# Designing a nanobody against a Methanobrevibacter redox-active disulfide protein

The target is a redox-active disulfide protein from Methanobrevibacter.

Target sequence: MVYKVEVFTSPTCPHCPGAVRLVEKAKEELGDALDVTIYNTAEAEAMEIARKYHIMYVPTIIIDGEIKFQGAPSYDELMAELK

Starting nanobody, numbered sequentially rather than by an antibody scheme: QVQLQESGGGLVQPGGSLRLSCAASGSISSIDVMGWYRQTPGNQRELVATISSGGSTDYADSLKGRFTISRENAENTVYLQMNSLKPEDTAIYYCKYFAEEPGGRLAEYWGQGTQVTVSS

Predicted complex (target, then binder):
Amino acid sequence: MVYKVEVFTSPTCPHCPGAVRLVEKAKEELGDALDVTIYNTAEAEAMEIARKYHIMYVPTIIIDGEIKFQGAPSYDELMAELK
Amino acid sequence: QVQLQESGGGLVQPGGSLRLSCAASGSISSIDVMGWYRQTPGNQRELVATISSGGSTDYADSLKGRFTISRENAENTVYLQMNSLKPEDTAIYYCKYFAEEPGGRLAEYWGQGTQVTVSS
Repeated sequence: MVYKVEVFTSPTCPHCPGAVRLVEKAKEELGDALDVTIYNTAEAEAMEIARKYHIMYVPTIIIDGEIKFQGAPSYDELMAELK
Repeated sequence: QVQLQESGGGLVQPGGSLRLSCAASGSISSIDVMGWYRQTPGNQRELVATISSGGSTDYADSLKGRFTISRENAENTVYLQMNSLKPEDTAIYYCKYFAEEPGGRLAEYWGQGTQVTVSS
């Protein structure tokens, strides 16, 4: 089973690098079980996708099309959604 | 803070056309999405069309082909050209502005609405 993980970030977001690192760590552990995409809201295409998901804050982590975290979770919290 | 002013609504006969305008002012971002939504009494606002600052558009499926959204970034103004209007298009049309604010909050702003009435 492959999880589609989408992470929304912004250049002005101090917690966004931490959220990215957690998702990248999960990708290292789970390999091909994760399909990871990182979006930057400073890009117009990413902003439109954020609008469609009704995202109100960054970082936001979306798993299989559903918002799972607003803000950076713990690694344990993230991995619990991927098992 | 962002203010939105809609104009161009009114009364039109079936089959007619109207062009709505919405000018945004205040703290305008270089990366944003503007759009039009409409609302009839007793119902939630529904998407009509959006356009990003990069020019990408999205339309409600039932309206594609009759309505066209465009924007002029230099004036922070979005337009909705409405053709082949039907009585079912009667609604209050709202402009929406969506952008990131400092600190990572994504904010939406709404205009006051402009009435479109399609009636013989």

Every structure and every effect on binding here is a computed prediction, not a measurement.

## CDR1 and the CDR3 loop

Problem: The first variant combines V33I and L106I. The binder's Val33, in CDR1, rests against target Met47, Glu48 and Arg51. Its Leu106, in CDR3, touches target Ile55 and Met56 and shares a backbone hydrogen bond with Met56. Which way does predicted affinity shift?

Solution: Downward; predicted affinity drops, and the starting sequence remains the working design. The variant has no reliable pose, so contacts cannot show which replacement is responsible.

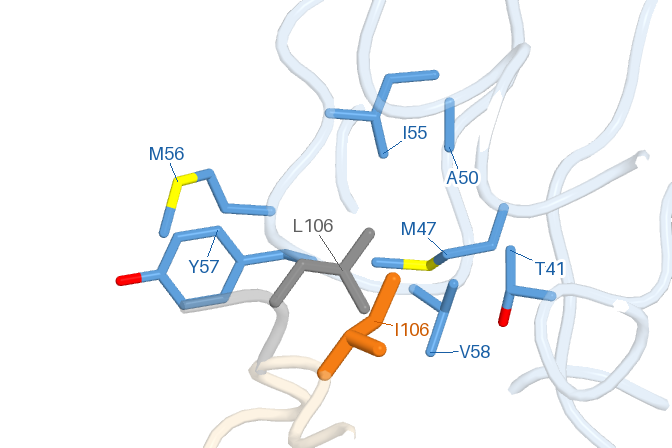
L106I is shown near target Met47, Ile55 and Met56, with the old side chain gray, the new one orange and the target's residues blue. The close-ups each come from a single predicted structure, whose polar contacts are dashed; the text counts only contacts that most of the models share.

Problem: Now L106I is paired with G103D, at a CDR3 glycine with no lasting target contact. Does this pair weaken predicted binding?

Solution: Yes, it is predicted to, and the pose is again uncertain. Both variants share Ile106, whose branch close to the backbone may fit poorly, but neither isolates it.

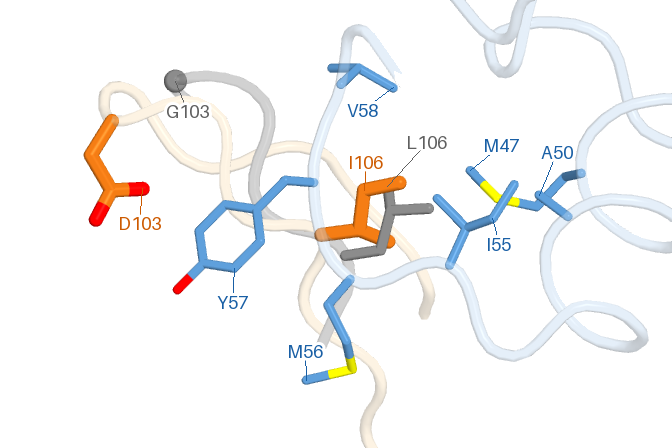
L106I and G103D are shown with target Ile55, Met56, Tyr57 and Val58.

## CDR2 and CDR3 around the target's helix

Problem: The binder's Asp58, in CDR2, forms a salt bridge with target Arg51 and touches Lys52, but lies near the like-charged Glu48. Say whether D58Y raises predicted binding.

Solution: It does, by a large computed margin, and the variant becomes the working design. The pose shifts, laying Tyr58 against target Ala44, Glu45 and Glu48. Binder Ile31 leaves target Ala42, Ala44 and Met47 for Pro11, binder Val33 reaches target Ala42, and framework Tyr37 gains a hydrogen bond to target Glu48. Removing a negative charge beside an acidic helix may help, but the gain could belong to the whole rearrangement.

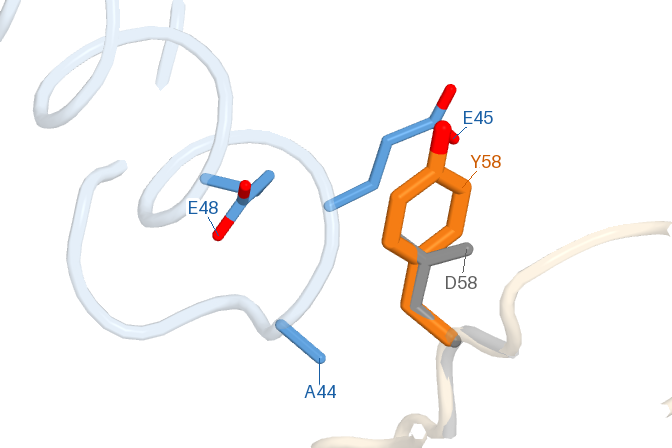
D58Y is shown with target Ala44, Glu45 and Glu48, the old binder laid onto the new pose.

Problem: The binder's Ile51, in CDR2, only grazes target Ala44, while its Phe98, in CDR3, now rests on target Thr41 and Met47. Would I51V with F98M be expected to mature affinity?

Solution: Yes, modelled affinity improves, and both replacements are carried forward. Val51 still grazes target Ala44, and Met98 keeps Met47 but not Thr41. Binder Ile31 regains target Ala42, binder Val33 moves from Ala42 to Ala44, and target Met47 trades binder Thr50 and Lys96 for Leu106. Flexible methionine may let the surfaces settle together, though neither replacement is tested alone.

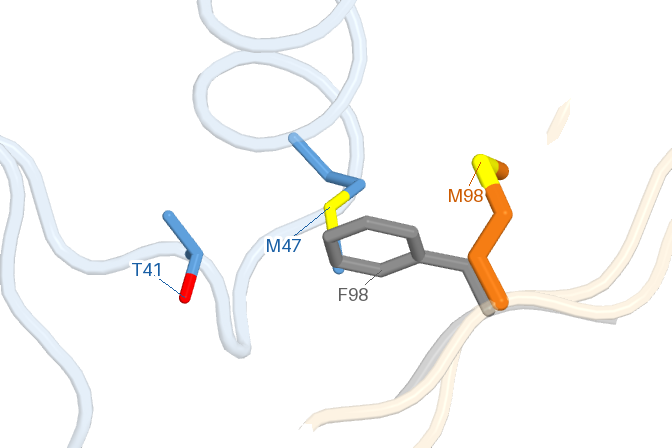
F98M is shown with target Thr41 and Met47.

Problem: The binder's Ser56, in CDR2, hydrogen-bonds to target Glu43 and the backbone of Ala44. Its Leu106 lies against target Met47, Met56 and Val58. Is the S56I, L106H variant predicted to bind more strongly?

Solution: No, it is predicted to bind far more weakly, with no dependable pose. Isoleucine lacks serine's hydroxyl, and histidine brings polarity to a greasy patch, so either could be at fault.

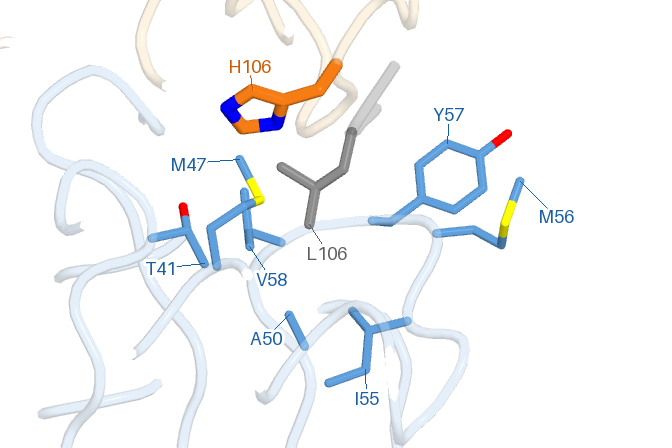
L106H is laid onto the earlier design's pose, near target Met47, Met56 and Val58.

Problem: In CDR3, Gly104 forms a backbone hydrogen bond with target Val58, and Glu108 brushes target Arg51. Will G104L with E108K let the modelled binder engage more strongly?

Solution: No, predicted engagement is far weaker, and the binder cannot be placed reliably. Leucine may crowd the backbone pairing, or lysine may repel target Arg51.

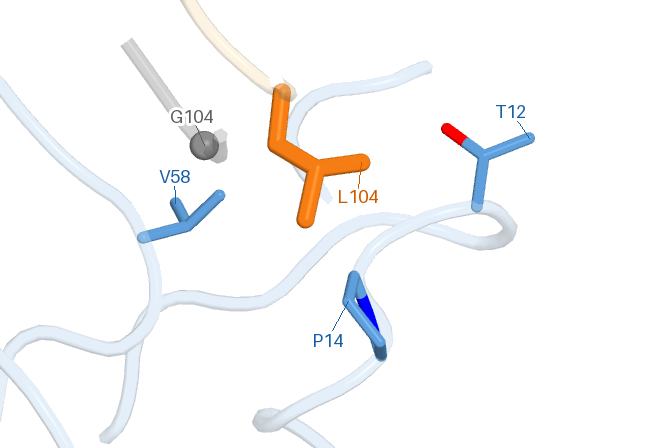
G104L is laid onto the earlier design's pose, near target Thr12, Pro14 and Val58.

Problem: Ser52, in CDR2, touches target Glu43, and Lys96, in CDR3, sits near the like-charged target Arg51. Predict the direction in which S52M with K96R shifts affinity.

Solution: Downward; computed affinity falls steeply, and no clear pose emerges. Methionine may be too large for serine's place, while arginine keeps the unfavorable charge and adds bulk.

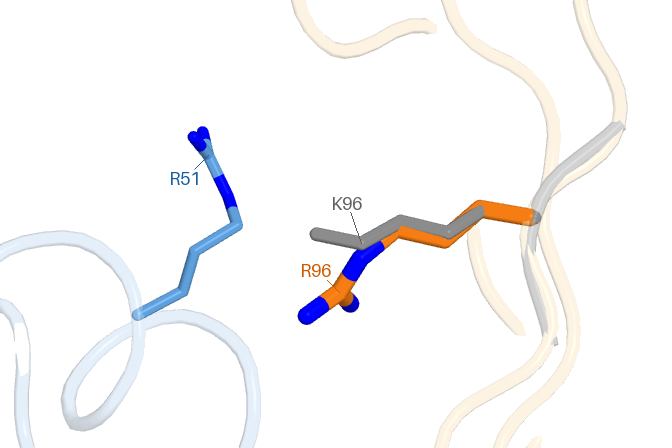
K96R is laid onto the earlier design's pose, near target Arg51.

Problem: S52T alone adds just a methyl group to that same serine beside target Glu43. Does it weaken predicted binding?

Solution: Yes, and the predicted loss is large. Thr52 touches target Glu43 and Ala44, but binder Val33 loses target Ala44 and binder Leu106 loses target Met47. The site seems so tight that a little extra bulk disturbs packing elsewhere.

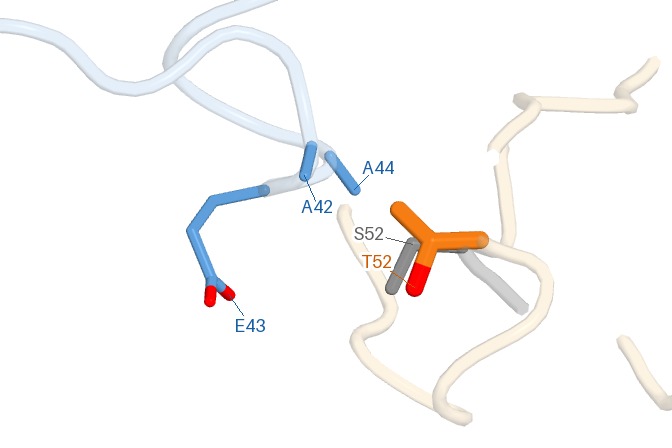
S52T is shown with target Ala42, Glu43 and Ala44.

Problem: The binder's Leu106 covers target Met47, Met56 and Val58 while pairing with the backbone of Met56. Say whether L106R raises predicted binding.

Solution: It doesn't; it lowers predicted binding sharply and leaves the pose unresolved. Burying a charge among these nonpolar side chains is probably costly.

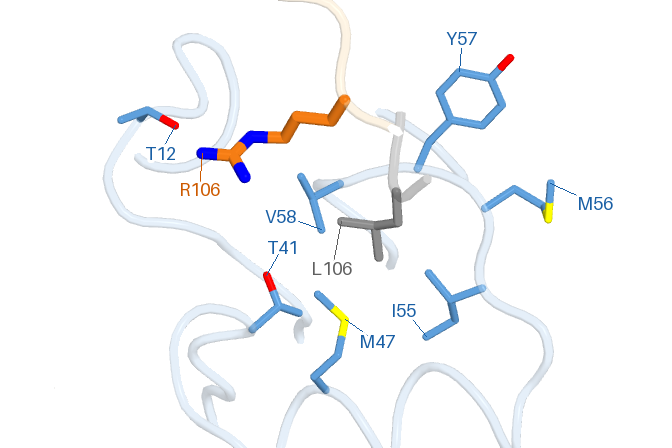
L106R is laid onto the earlier design's pose, near target Met47, Met56 and Val58.

Problem: Thr57, in CDR2, makes only glancing contact with target Ala44. Would T57D be expected to mature affinity?

Solution: No, predicted affinity stays flat, and Thr57 is retained. Asp57 is just as marginal a contact, which suggests that this side chain lies mostly outside the interface.

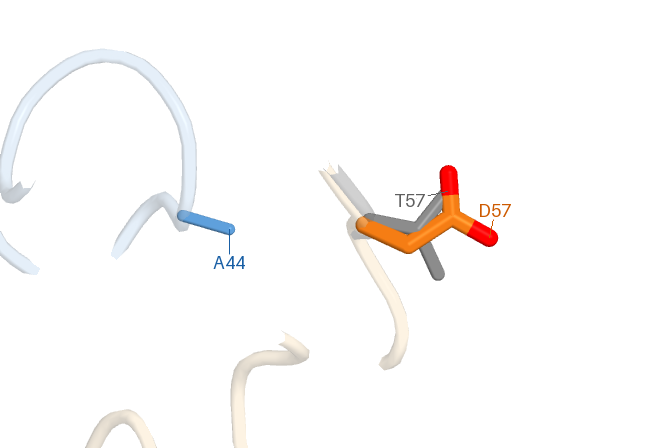
T57D is shown with target Ala44.

## The target's loops and the CDR2 edge

Problem: Ile31, in CDR1, touches target Pro11 and Ala42. Glu100, in CDR3, hydrogen-bonds to target Ser10 and Thr12 and lies against Cys13 and Val58. Is the I31L, E100R variant predicted to bind more strongly?

Solution: No, predicted binding is much weaker, without a trustworthy pose. Arginine cannot accept hydrogen bonds from hydroxyls as glutamate does, a plausible cause, although Leu31 may contribute.

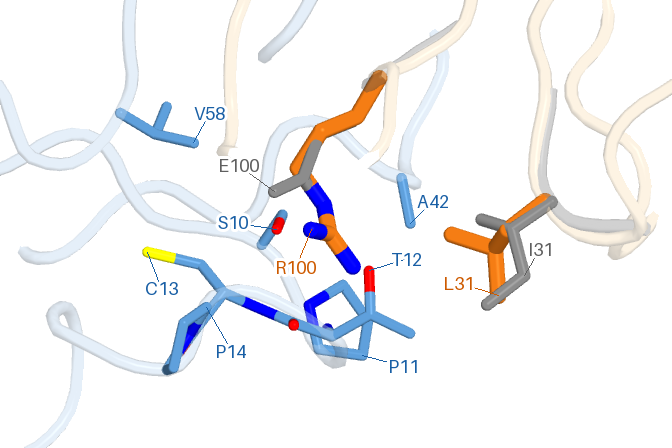
E100R and I31L are laid onto the earlier design's pose, near target Ser10, Pro11, Thr12 and Ala42.

Problem: The binder's Tyr58 rests on target Ala44, Glu45 and Glu48, and Y58D restores the starting residue. Will the modelled binder engage more strongly?

Solution: No, about as strongly in the prediction, and Tyr58 stays. Asp58 touches target Ala44 and Glu45 and again lies near Glu48. The contacts do not explain why undoing a large gain costs so little. Perhaps, with Val51 and Met98 present, the pose no longer depends on tyrosine.

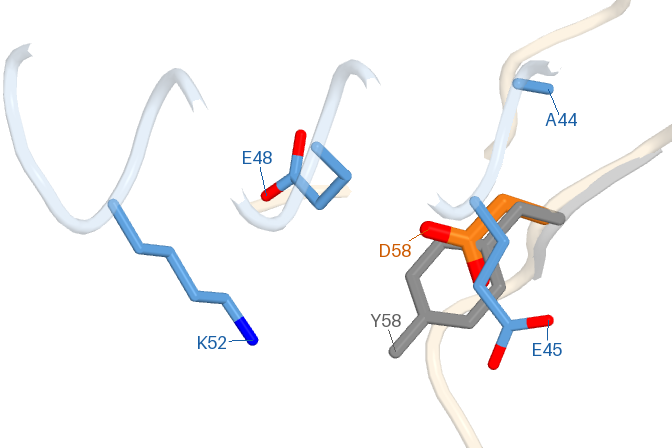
Y58D is shown with target Ala44, Glu45, Glu48 and Lys52.

Problem: T57I puts a nonpolar side chain where the binder's Thr57 skims target Ala44. Predict the direction in which affinity shifts.

Solution: Neither direction; computed affinity is about unchanged, and the working design stands. Ile57 also only skims Ala44. Tolerance of both an acid and a hydrocarbon suggests that little is asked of this position.

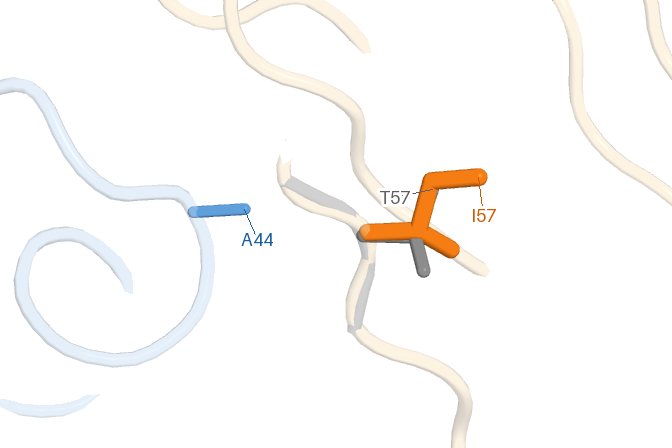
T57I is shown with target Ala44.

Problem: The binder's Ser56 hydrogen-bonds to target Glu43 and the backbone of Ala44. Does S56R weaken predicted binding?

Solution: Yes, the predicted loss is severe, and no convincing pose remains. Arginine might seem a natural partner for target Glu43, but it probably cannot reproduce the close fit of a small hydroxyl at the start of the helix.

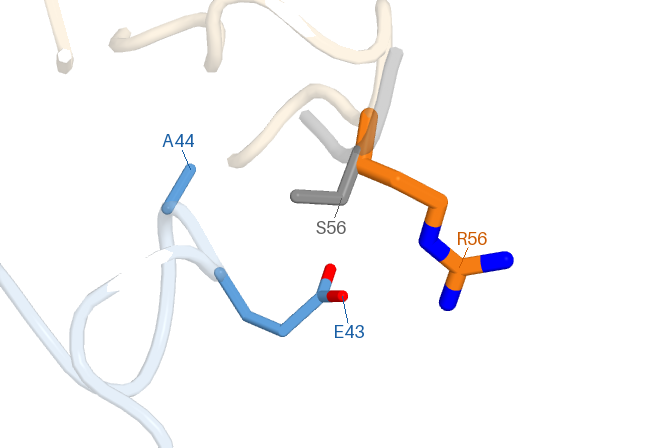
S56R is shown with target Glu43 and Ala44.

Problem: Arg105, in CDR3, leans on target Tyr57. Say whether R105I raises predicted binding.

Solution: It doesn't; predicted binding is flat, and Arg105 stays. Ile105 hardly reaches target Met56 and Tyr57, so arginine's contact probably contributes little.

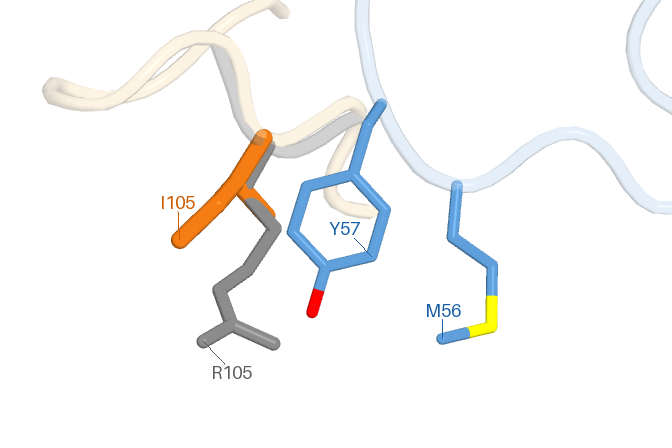
R105I is shown with target Met56 and Tyr57.

Problem: Gly103, in CDR3, now just brushes target Tyr57. Would G103V be expected to mature affinity?

Solution: Yes, predicted affinity rises, and Val103 joins the working design. It sits against target Thr12. Binder Leu106 adds target Ile55, while binder Glu100 loses its contact with target Val58. Valine likely supplies packing that glycine cannot, and may also steady the loop.

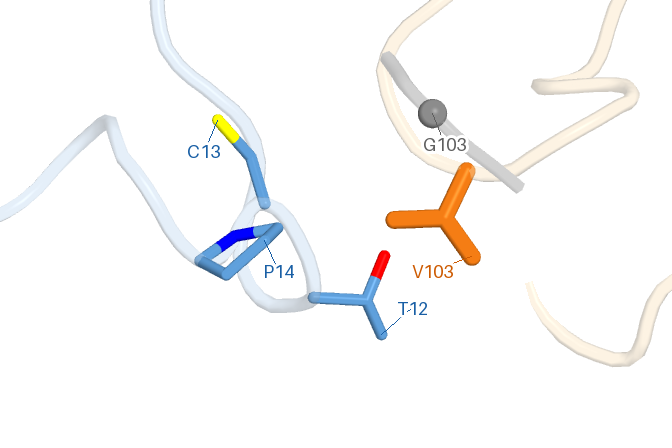
G103V is shown with target Thr12, Cys13 and Pro14.

Problem: Y58N puts a small, neutral amide where the binder's Tyr58 meets target Ala44, Glu45 and Glu48. Is this variant predicted to bind more strongly?

Solution: No, the prediction is comparable, and Tyr58 is kept. Asn58 holds target Ala44 and Glu45 but not Glu48, again suggesting that the ring is dispensable in this background.

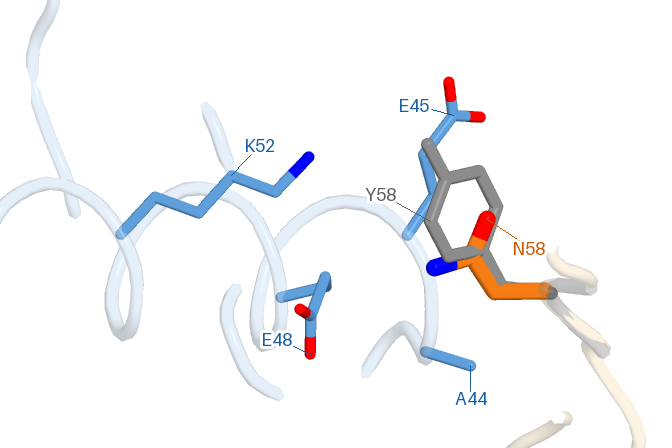
Y58N is shown with target Ala44, Glu45, Glu48 and Lys52.

## The patch around target Met47 and Met56

Problem: The binder's Leu106 now contacts target Met47, Ile55, Met56 and Val58, and keeps its backbone bond to Met56. Will L106I alone let the modelled binder engage more strongly?

Solution: No, predicted engagement is weaker. Ile106 retains the backbone bond and target Met47 and Met56, but loses Ile55 and Val58, and binder Val103 comes off target Thr12. Since the two residues are isomers, shape is the likely cause. It may also have hurt the first two variants.

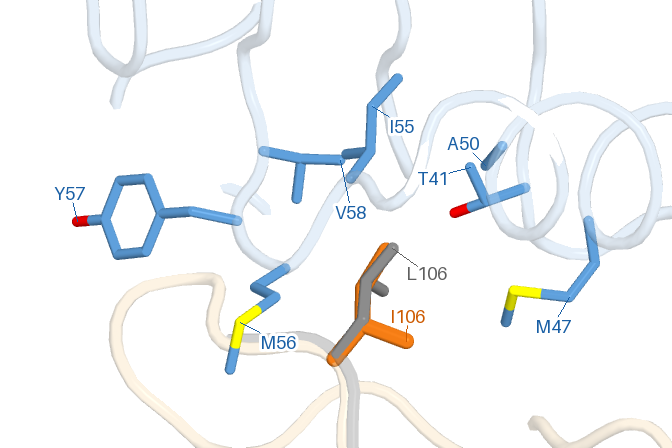
L106I is shown with target Met47, Ile55, Met56 and Val58.

Problem: The binder's Ser56 now hydrogen-bonds only to the backbone of target Ala44, and its Leu106 fills the patch just described. Predict the direction in which S56G with L106F shifts affinity.

Solution: Downward; predicted affinity drops, and neither replacement is kept. Gly56 loses the hydrogen bond and merely grazes target Ala44. Phe106 keeps leucine's contacts and adds target Thr41, but binder Glu100 loses its bond to target Thr12. The lost hydrogen bonds may outweigh the added packing, though the two replacements cannot be judged separately.

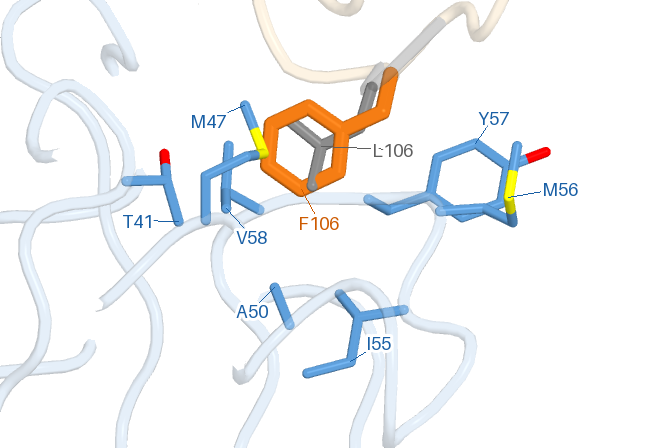
L106F is shown with target Thr41, Met47, Ile55, Met56 and Val58.

## The whole interface

The best design carries I51V, D58Y, F98M and G103V. It is predicted to bind far better than the starting nanobody, and its interface is modelled with confidence.

Final sequence: QVQLQESGGGLVQPGGSLRLSCAASGSISSIDVMGWYRQTPGNQRELVATVSSGGSTYYADSLKGRFTISRENAENTVYLQMNSLKPEDTAIYYCKYMAEEPVGRLAEYWGQGTQVTVSS

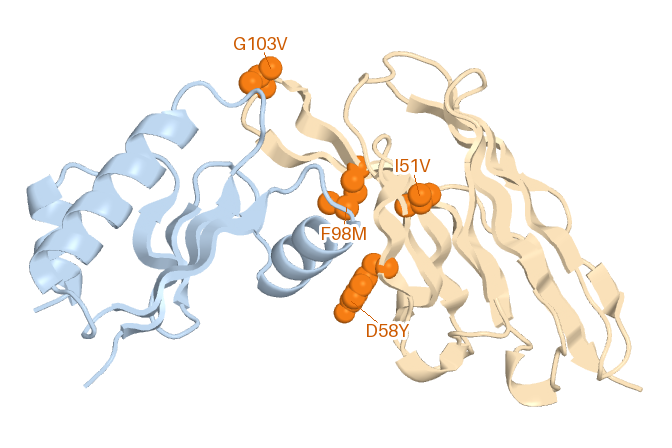
The final complex is shown with the target pale blue, the binder pale orange and the side chains that differ from the start as orange spheres.

What does this target want from a binder? The predictions favor a CDR3 whose Gly104 and Leu106 pair with the backbone of target Val58 and Met56. Leucine suits the nonpolar patch of target Met47, Ile55, Met56 and Val58 better than isoleucine or arginine does. Beside the target's Ser10 and Thr12, the favored design has a hydrogen-bond acceptor, Glu100, and a compact nonpolar residue, Val103.

Along the target's helix, that design surrounds Met47 with the binder's nonpolar Val33, Met98 and Leu106, while framework Tyr37 hydrogen-bonds to target Glu48 and Arg51. Near target Glu43 and Ala44, the predictions favor small serines at binder positions 52 and 56. Tyrosine at binder position 58 brings a large predicted gain at first, yet aspartate and asparagine later do about as well. Binder positions 57 and 105 tolerate the replacements tried.

The predictions argue most clearly against extra bulk at binder positions 52 and 56, and against positive charge or branching near the backbone at 106. They also suggest caution about enlarging Gly104 or reversing the charge of Glu100 or Glu108, although those replacements are tested only alongside others.